Researcher: A leucine lies near the end of a helix in the target, 2-oxo-4-hydroxy-4-carboxy-5-ureidoimidazoline decarboxylase, where both helices of a 67-residue minibinder meet it.

The target sequence is: MTIRLAELNRLDRERFTAALAGIFEASPWVAERAWDARPFPSLEALDSALCAVVADANVDEKLALIRAHPDLAGKAARAGTLGAESGREQSEAGLDRLSPEEAAQFARLNSAYREKFGFPFVICARENRKQRILEGFSKRLANSCAEEIETALGEIGRIAHFRLLDAVSET

The starting binder is: SNFSKEQQEAIKEMKASIKLFADVSEFYIEMIINDEDEDKEEILEKFLEFIENFPKEMKKLLKKILQ

A model of the two together, with the target as the first chain:
């Protein structure tokens, strides 16, 4: 069930935040702060306002947002216990249908990545197949921790973009 | 030991990077061995590119430790 943008623009802060609760993992403060920029003339404007809140956040808030994300192909994906949005996204990327060997390999990659950077590996699974996700691990290994925070936030923005298209209609 | 906090972080980062490099490399190898589709040459090209970049990262981190 989607909500119309015109209706979203009329909601008070609390209802606006609740309507967008699934867009950013466990981070209601993003929508809560974006509410001040209403009315949004388009989905693009709403998307941009949400991303601007994240970009302007302090480093602790940025890290909290990144750390709220589930591991790719982790225990929750294999057990079917992901939230609705994350579960659908990983299933569409094939991450719920890994062989035991592939699952063990992803578990090791997730662990090593967290050891290096201090937060989970985040990539927009809707745009990326299993092989492209592995390329993401390899490319991003070379980033500094500061660079990787911004890369992860970029991926979170892409996740949010697709979720917003699912949740909100202009008409 | 008498390493600064920044040097200690670089040592920790270097150890983690070695683990990540090994795990990514093993996964590329497994994809090549076990993958029955025509993507093997693309996978190999990506693996070679990955190998080429790792020594540069190690040199950068090592310089932080030695300073």
């Amino acid at each position: 069930m989607t909500i119309r943008l015109a209706e979203l623009n009329r909601l008070d802060r609390e209802r606006f935040t609740a309507a967008l609760a699934g867009i950013f993992e466990a981070s209601p403060w993003v929508a809560e702060r974006a509410w001040d920029a209403r009315p949004f003339p388009s989905l693009e404007a709403l998307d941009s306002a949400l991303c601007a809140v994240v970009a302007d956040a302090n480093v602790d808030e940025k890290l909290a947002l990144i750390r709220a994300h589930p591991d790719l192909a982790g225990k929750a994906a294999r057990a079917g216990t992901l939230g609705a949005e994350s579960g659908r996204e990983q299933s569409e990327a094939g991450l719920d249908r890994l062989s035991p060997e592939e699952a063990a390999q992803f578990a090791r990659l997730n662990s090593a990545y967290r050891e290096k950077f201090g937060f989970p590996f985040v990539i927009c699974a809707r745009e990326n197949r299993k092989q492209r996700i592995l390329e993401g691990f390899s490319k991003r290994l070379a980033n500094s921790c500061a660079e990787e925070i911004e890369t992860a936030l970029g991926e979170i923005g892409r996740i949010a973009h697709f979720r917003l298209l699912d949740a909100v209609s202009e008409t | 030991s008498n390493f600064s906090k920044e040097q200690q972080e670089a040592i920790k980062e270097m150890k983690a990077s070695i683990k990540l490099f090994a795990d990514v490399s093993e996964f590329y190898i497994e994809m090549i061995i076990n993958d029955e589709d025509e993507d093997k040459e693309e996978i190999l090209e990506k693996f070679l590119e990955f190998i080429e970049n790792f020594p540069k990262e190690m040199k950068k981190l090592l310089k932080k430790i030695l300073q």

How do they fit together?

Modeller: Every structure and binding outcome here is computed, not measured. That leucine is the target's Leu141. The binder's first helix runs across it and the target's Leu109 and Leu134, pairing with charged residues along the edge. The second helix covers the target's Glu135, Ser138 and Leu141.

Researcher: Is the D23E mutant predicted to bind more tightly than the starting design?

Modeller: Yes, it is predicted to bind more tightly, and it becomes the working design. On the binder's first helix, Asp23 forms a salt bridge with the target's Arg108 and rests against that residue and Leu109. Glu23 does the same, so the contacts don't explain the gain. Its extra methylene may let the charges meet more comfortably.

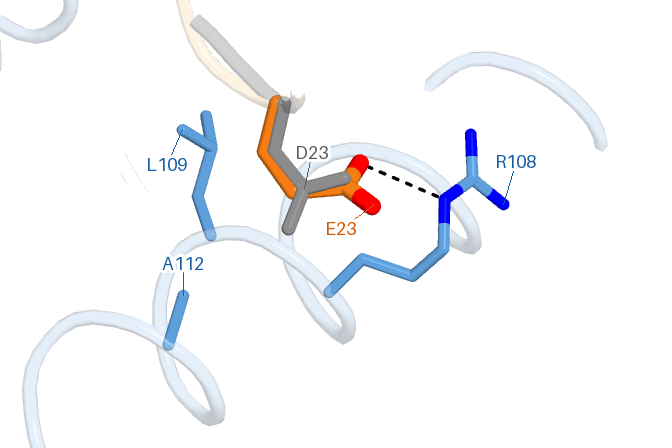
D23E, with the old side chain in gray, the new one in orange, and target residues Arg108, Leu109 and Ala112 in blue. Dashes in these pictures mark polar contacts in a single prediction; the description keeps to bonds found in a majority of the models.

Researcher: Is I43Q likely to hurt the interaction?

Modeller: No, the predicted interaction stays about the same. Ile43, on the binder's second helix, only grazes the target's Gln131, and glutamine just brushes its Glu135. Neither seems to contribute much, and Ile43 stays.

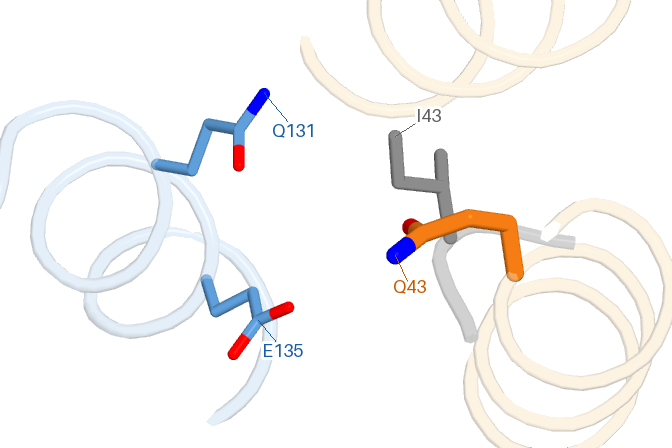
I43Q beside target residues Gln131 and Glu135.

Researcher: Any binding penalty from K19E with V24D?

Modeller: Yes, a large predicted penalty, so both are dropped. In the binder's first helix, Lys19 forms a salt bridge with the target's Glu115, while Val24 nestles against its Leu109, Leu134 and Ser138. The mutant cannot be placed reliably on the target. Facing an acid with an acid and burying a charge among leucines could both be costly, but their effects can't be separated here.

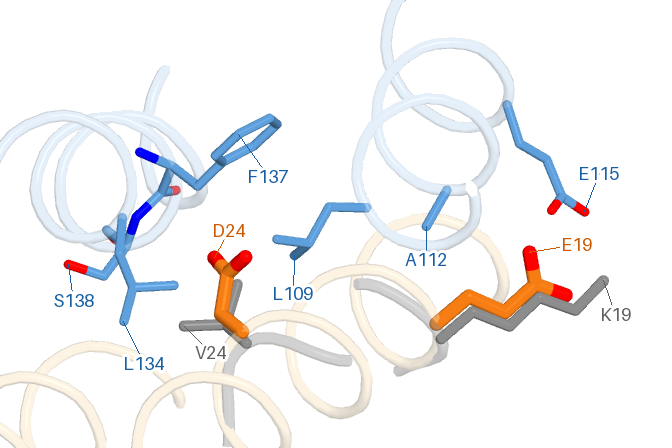
K19E and V24D laid onto the earlier design's pose, with target residues including Leu109, Glu115, Leu134 and Ser138.

Researcher: Tell me whether F50P gains or loses predicted affinity.

Modeller: Neither; computed affinity is about unchanged, and Phe50 stays. From the binder's second helix, its ring lies against the target's Ser138 and Leu141, whereas proline keeps only Ser138. The binder's Val24 also loses the target's Leu134 and its Phe54 loses Leu141, while its Glu49 picks up the target's Lys139. Proline usually strains a helix, and these contacts don't explain why it is tolerated.

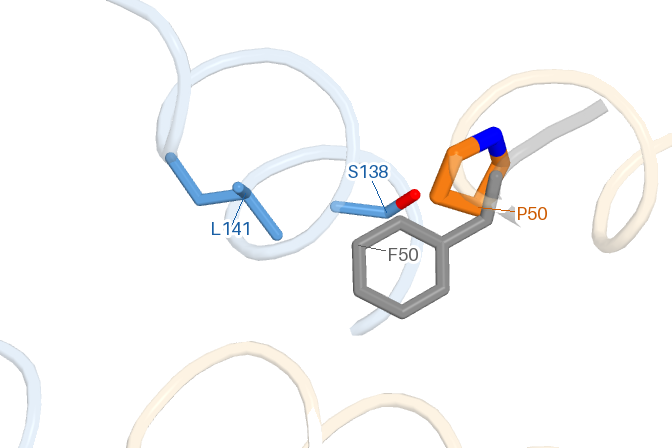
F50P beside target residues Ser138 and Leu141.

Researcher: Is V24I expected to bind more tightly than the working design?

Modeller: Yes, far more tightly in the prediction, and it is carried forward. The binder's Ile24 keeps valine's contacts with the target's Leu109, Leu134 and Ser138, and also reaches Phe137. The added carbon probably fills a hydrophobic gap. The gain comes despite the binder's Glu30 now lying near the target's like-charged Glu101.

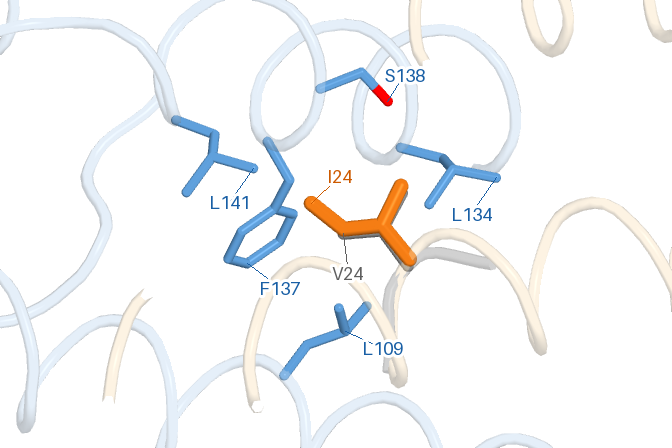
V24I among target residues Leu109, Leu134, Phe137, Ser138 and Leu141.

Researcher: Would N2E be likely to harm the interaction?

Modeller: No, it is predicted to stay much the same, so Asn2 remains. This position lies in a loop at the start of the binder, and neither side chain makes lasting contact with the target. The binder's Glu30 is no longer close to the target's Glu101, with no evident benefit.

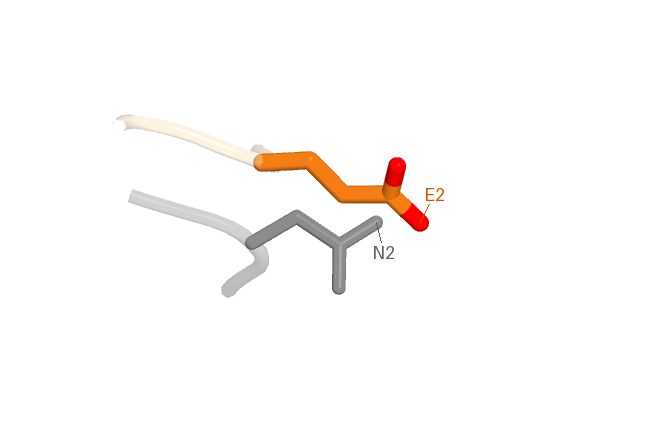
N2E, with no target residue close enough to be drawn.

Researcher: Any penalty from E38V together with I43L?

Modeller: None; it's a predicted bonus, and both join the working design. The binder's loop residue Glu38 has no steady partner, while valine there lightly touches the target's Gln131. The binder's Leu43 settles against Gln131, which isoleucine only grazes, and its Glu42 gains a hydrogen bond to the same residue. Its Met31 also meets the target's Lys130, though its Asp35 nears the target's acidic Glu102. A closer fit around Gln131 may explain the gain, but neither mutation can take sole credit.

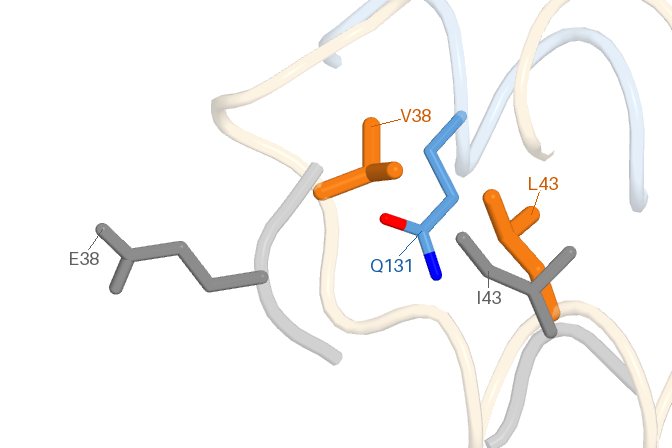
E38V and I43L around target residue Gln131.

Researcher: Does K46Q gain or lose modelled affinity?

Modeller: Neither; modelled affinity holds about level, and Lys46 is retained. Both side chains lean on the target's Glu135 from the binder's second helix. Glutamine removes a positive charge near the target's Lys139, and the binder's Lys19 gains contact with the target's Ala112. However, the binder's Glu42 loses a salt bridge to the target's Arg132, so the changes may cancel.

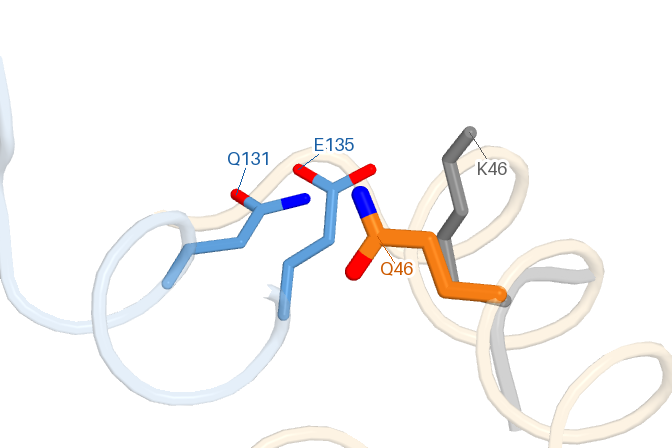
K46Q beside target residues Gln131 and Glu135.

Researcher: Is I24Y predicted to tighten binding?

Modeller: No; predicted binding is far weaker, and Ile24 stays. That binder residue fits among the target's Leu109, Phe137, Ser138 and Leu141. With tyrosine, no dependable arrangement of the complex emerges. The likely reason is that a large ring tipped with a hydroxyl cannot fit a recess suited to isoleucine.

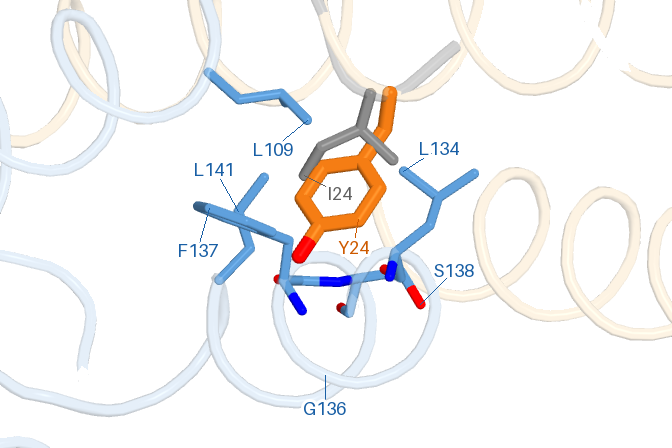
I24Y laid onto the earlier design's pose, with target residues including Leu109, Phe137, Ser138 and Leu141.

Researcher: Is L20F likely to hurt?

Modeller: Yes, it is predicted to hurt the interaction, so Leu20 is kept. From the binder's first helix, leucine contacts the target's Ala112, Tyr113 and Leu141. Phenylalanine keeps these and adds Leu109 and Phe137, while the binder's Lys19 stops resting against the target's Glu115. The ring may crowd a space that the binder's Ile24 already helps fill, since touching more residues need not mean fitting better.

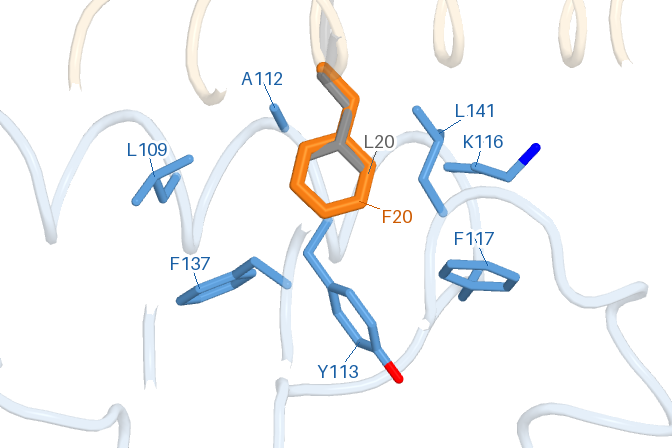
L20F among target residues including Leu109, Ala112, Tyr113, Phe137 and Leu141.

Researcher: Any binding cost from I24R with E26D?

Modeller: Yes, a large predicted cost, and neither is kept. The binder's Ile24 occupies the recess by the target's Phe137, whereas its Glu26, on the same helix, merely skims the target's Gln105 and Arg108. The mutant has no trustworthy placement. A long, charged arginine in that recess is the likelier cause, though the pair doesn't isolate it.

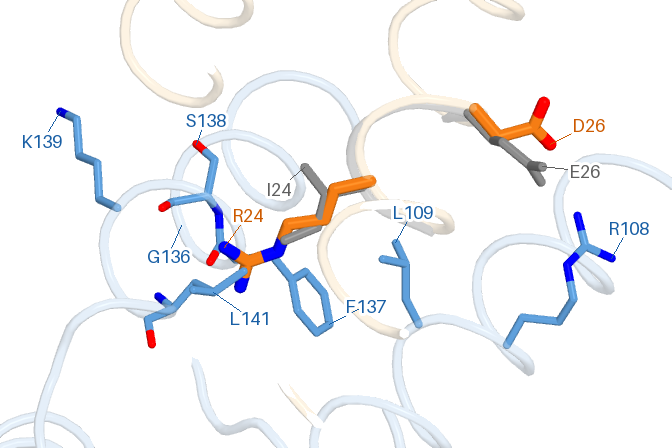
I24R and E26D laid onto the earlier design's pose, with target residues including Arg108, Leu109, Phe137 and Leu141.

Researcher: Tell me whether E13Q with E57L gains or loses predicted affinity.

Modeller: It gains predicted affinity, and both mutations carry forward. On the binder's first helix, Glu13 hardly reaches the target's Lys116, but Gln13 hydrogen-bonds to its backbone and side chain. On the second, Leu57 gives up glutamate's salt bridge to Lys116, keeps the target's Ala142 and adds Leu141. Elsewhere, the binder's Glu42 loses its hydrogen bond to the target's Gln131, and its Lys46 is no longer near the target's Lys139. The pair may work together, with one supplying a polar partner for Lys116 as the other extends the hydrophobic cover.

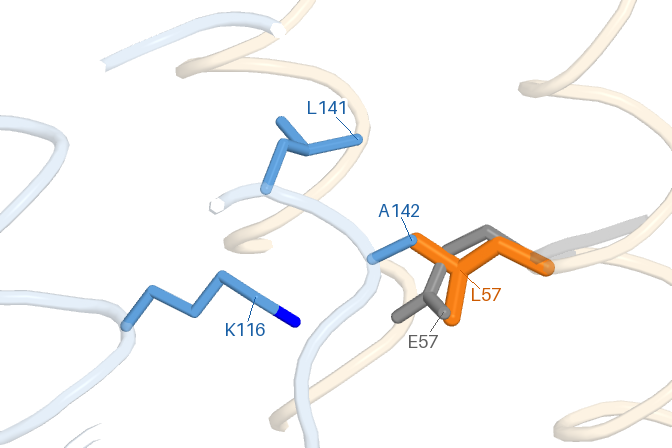
E57L beside target residues Lys116, Leu141 and Ala142.

Researcher: Is L20F with F27L expected to bind more tightly than the working design?

Modeller: No; computed binding is far weaker, and both are set aside. The binder's Phe20 again spreads onto the target's Leu109 and Phe137. Further along that helix, Leu27 meets the same target residues as Phe27, namely Gln105, Phe106, Leu109 and Leu134. The binder's Val38 also draws closer to the target's Gln131. The drop exceeds that for L20F alone, suggesting that leucine covers its patch less well than a ring, although the working design has changed between the comparisons.

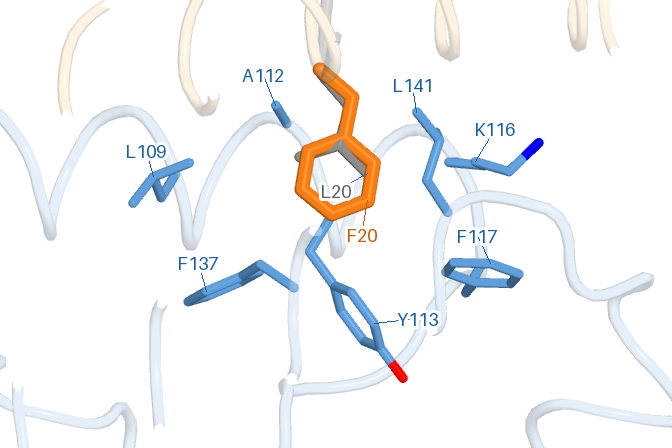
L20F in the double mutant, with target residues including Leu109, Ala112, Tyr113, Phe137 and Leu141.

Researcher: Is Q13H with L57F likely to damage the interaction?

Modeller: No, the modelled interaction stays about the same, and the binder keeps Gln13 and Leu57. Histidine lies against the target's Lys116 and hydrogen-bonds to it, but lacks the backbone bond. Phenylalanine meets the target's Leu141 and Ala142, as leucine does. The binder's Lys19 and Ile24 lose packing against the target's Glu115 and Leu141, respectively, so the added bulk seems to rearrange contacts without net benefit.

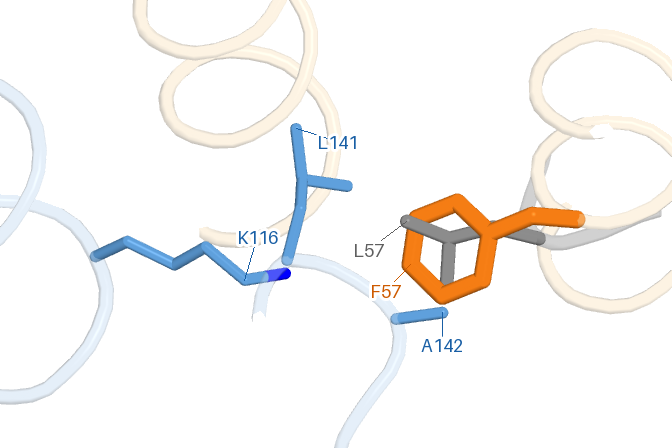
L57F beside target residues Lys116, Leu141 and Ala142.

Researcher: Any binding penalty from E23F?

Modeller: None predicted, and no bonus either, so the binder's Glu23 stays. Phenylalanine forfeits the salt bridge to the target's Arg108, but still lies against Arg108 and Leu109 and adds Ala112. Nearby, the binder's Leu20 gains contacts, while its Gln13, Lys19 and Ile24 lose some. Extra nonpolar packing may offset the lost charge pair.

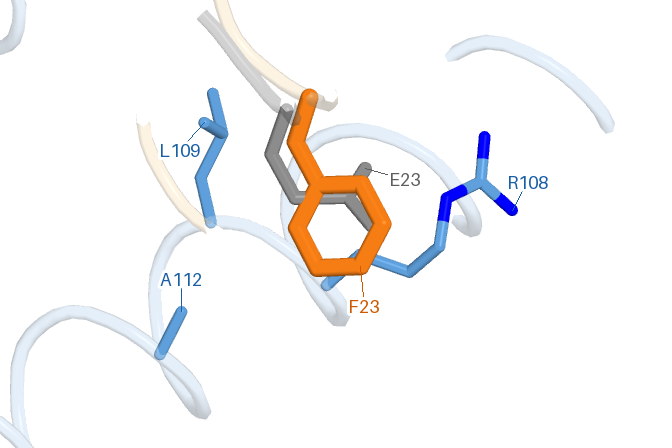
E23F beside target residues Arg108, Leu109 and Ala112.

Researcher: Does F50M gain or lose computed affinity?

Modeller: It gains computed affinity and becomes the working design. The binder's Met50 touches the target's Ser138 and Leu141, just as phenylalanine does. Elsewhere, the binder's Met31 and Glu42 gain packing against the target's Leu134 and Glu135, and its Asp39 gains a backbone hydrogen bond to the target's Gln131. Its Lys19 and Glu23 lose some packing. Flexible methionine may let the helices settle differently, but its own contacts don't explain the gain.

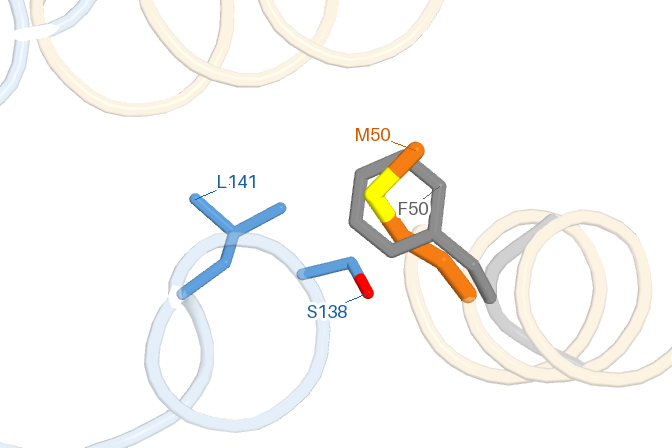
F50M beside target residues Ser138 and Leu141.

Researcher: Which design is best overall?

Modeller: The one carrying E13Q, D23E, V24I, E38V, I43L, F50M and E57L. It is predicted to bind far better than the start, with a confidently modelled interface.

Its sequence is: SNFSKEQQEAIKQMKASIKLFAEISEFYIEMIINDEDVDKEELLEKFLEMIENFPKLMKKLLKKILQ

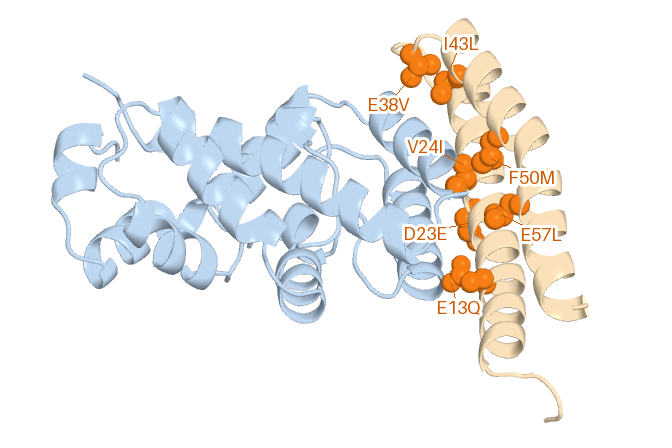
The whole final complex, with the target in pale blue, the binder in pale orange and the side chains that differ from the start as orange spheres.

Researcher: What does this target want from a binder?

Modeller: The predictions favor a closely sized hydrophobic ridge on the binder's first helix, made of Leu20, Ile24 and probably Phe27, over the target's Leu109, Leu134, Phe137 and Leu141. On the binder's second helix, they favor methionine at 50 and accept leucine or phenylalanine at 57.

Around that core, they favor a hydrogen-bonding side chain at binder position 13 for the target's Lys116, and nonpolar residues at 38 and 43 beside its Gln131, though both lessons rest on paired mutations. Facing the target's Arg108, binder position 23 does better with more reach than aspartate offers, whether from glutamate or phenylalanine.

They argue against aromatic bulk at binder positions 20 and 24, and probably against either charge at 24, where a medium-sized, branched, nonpolar side chain fares best.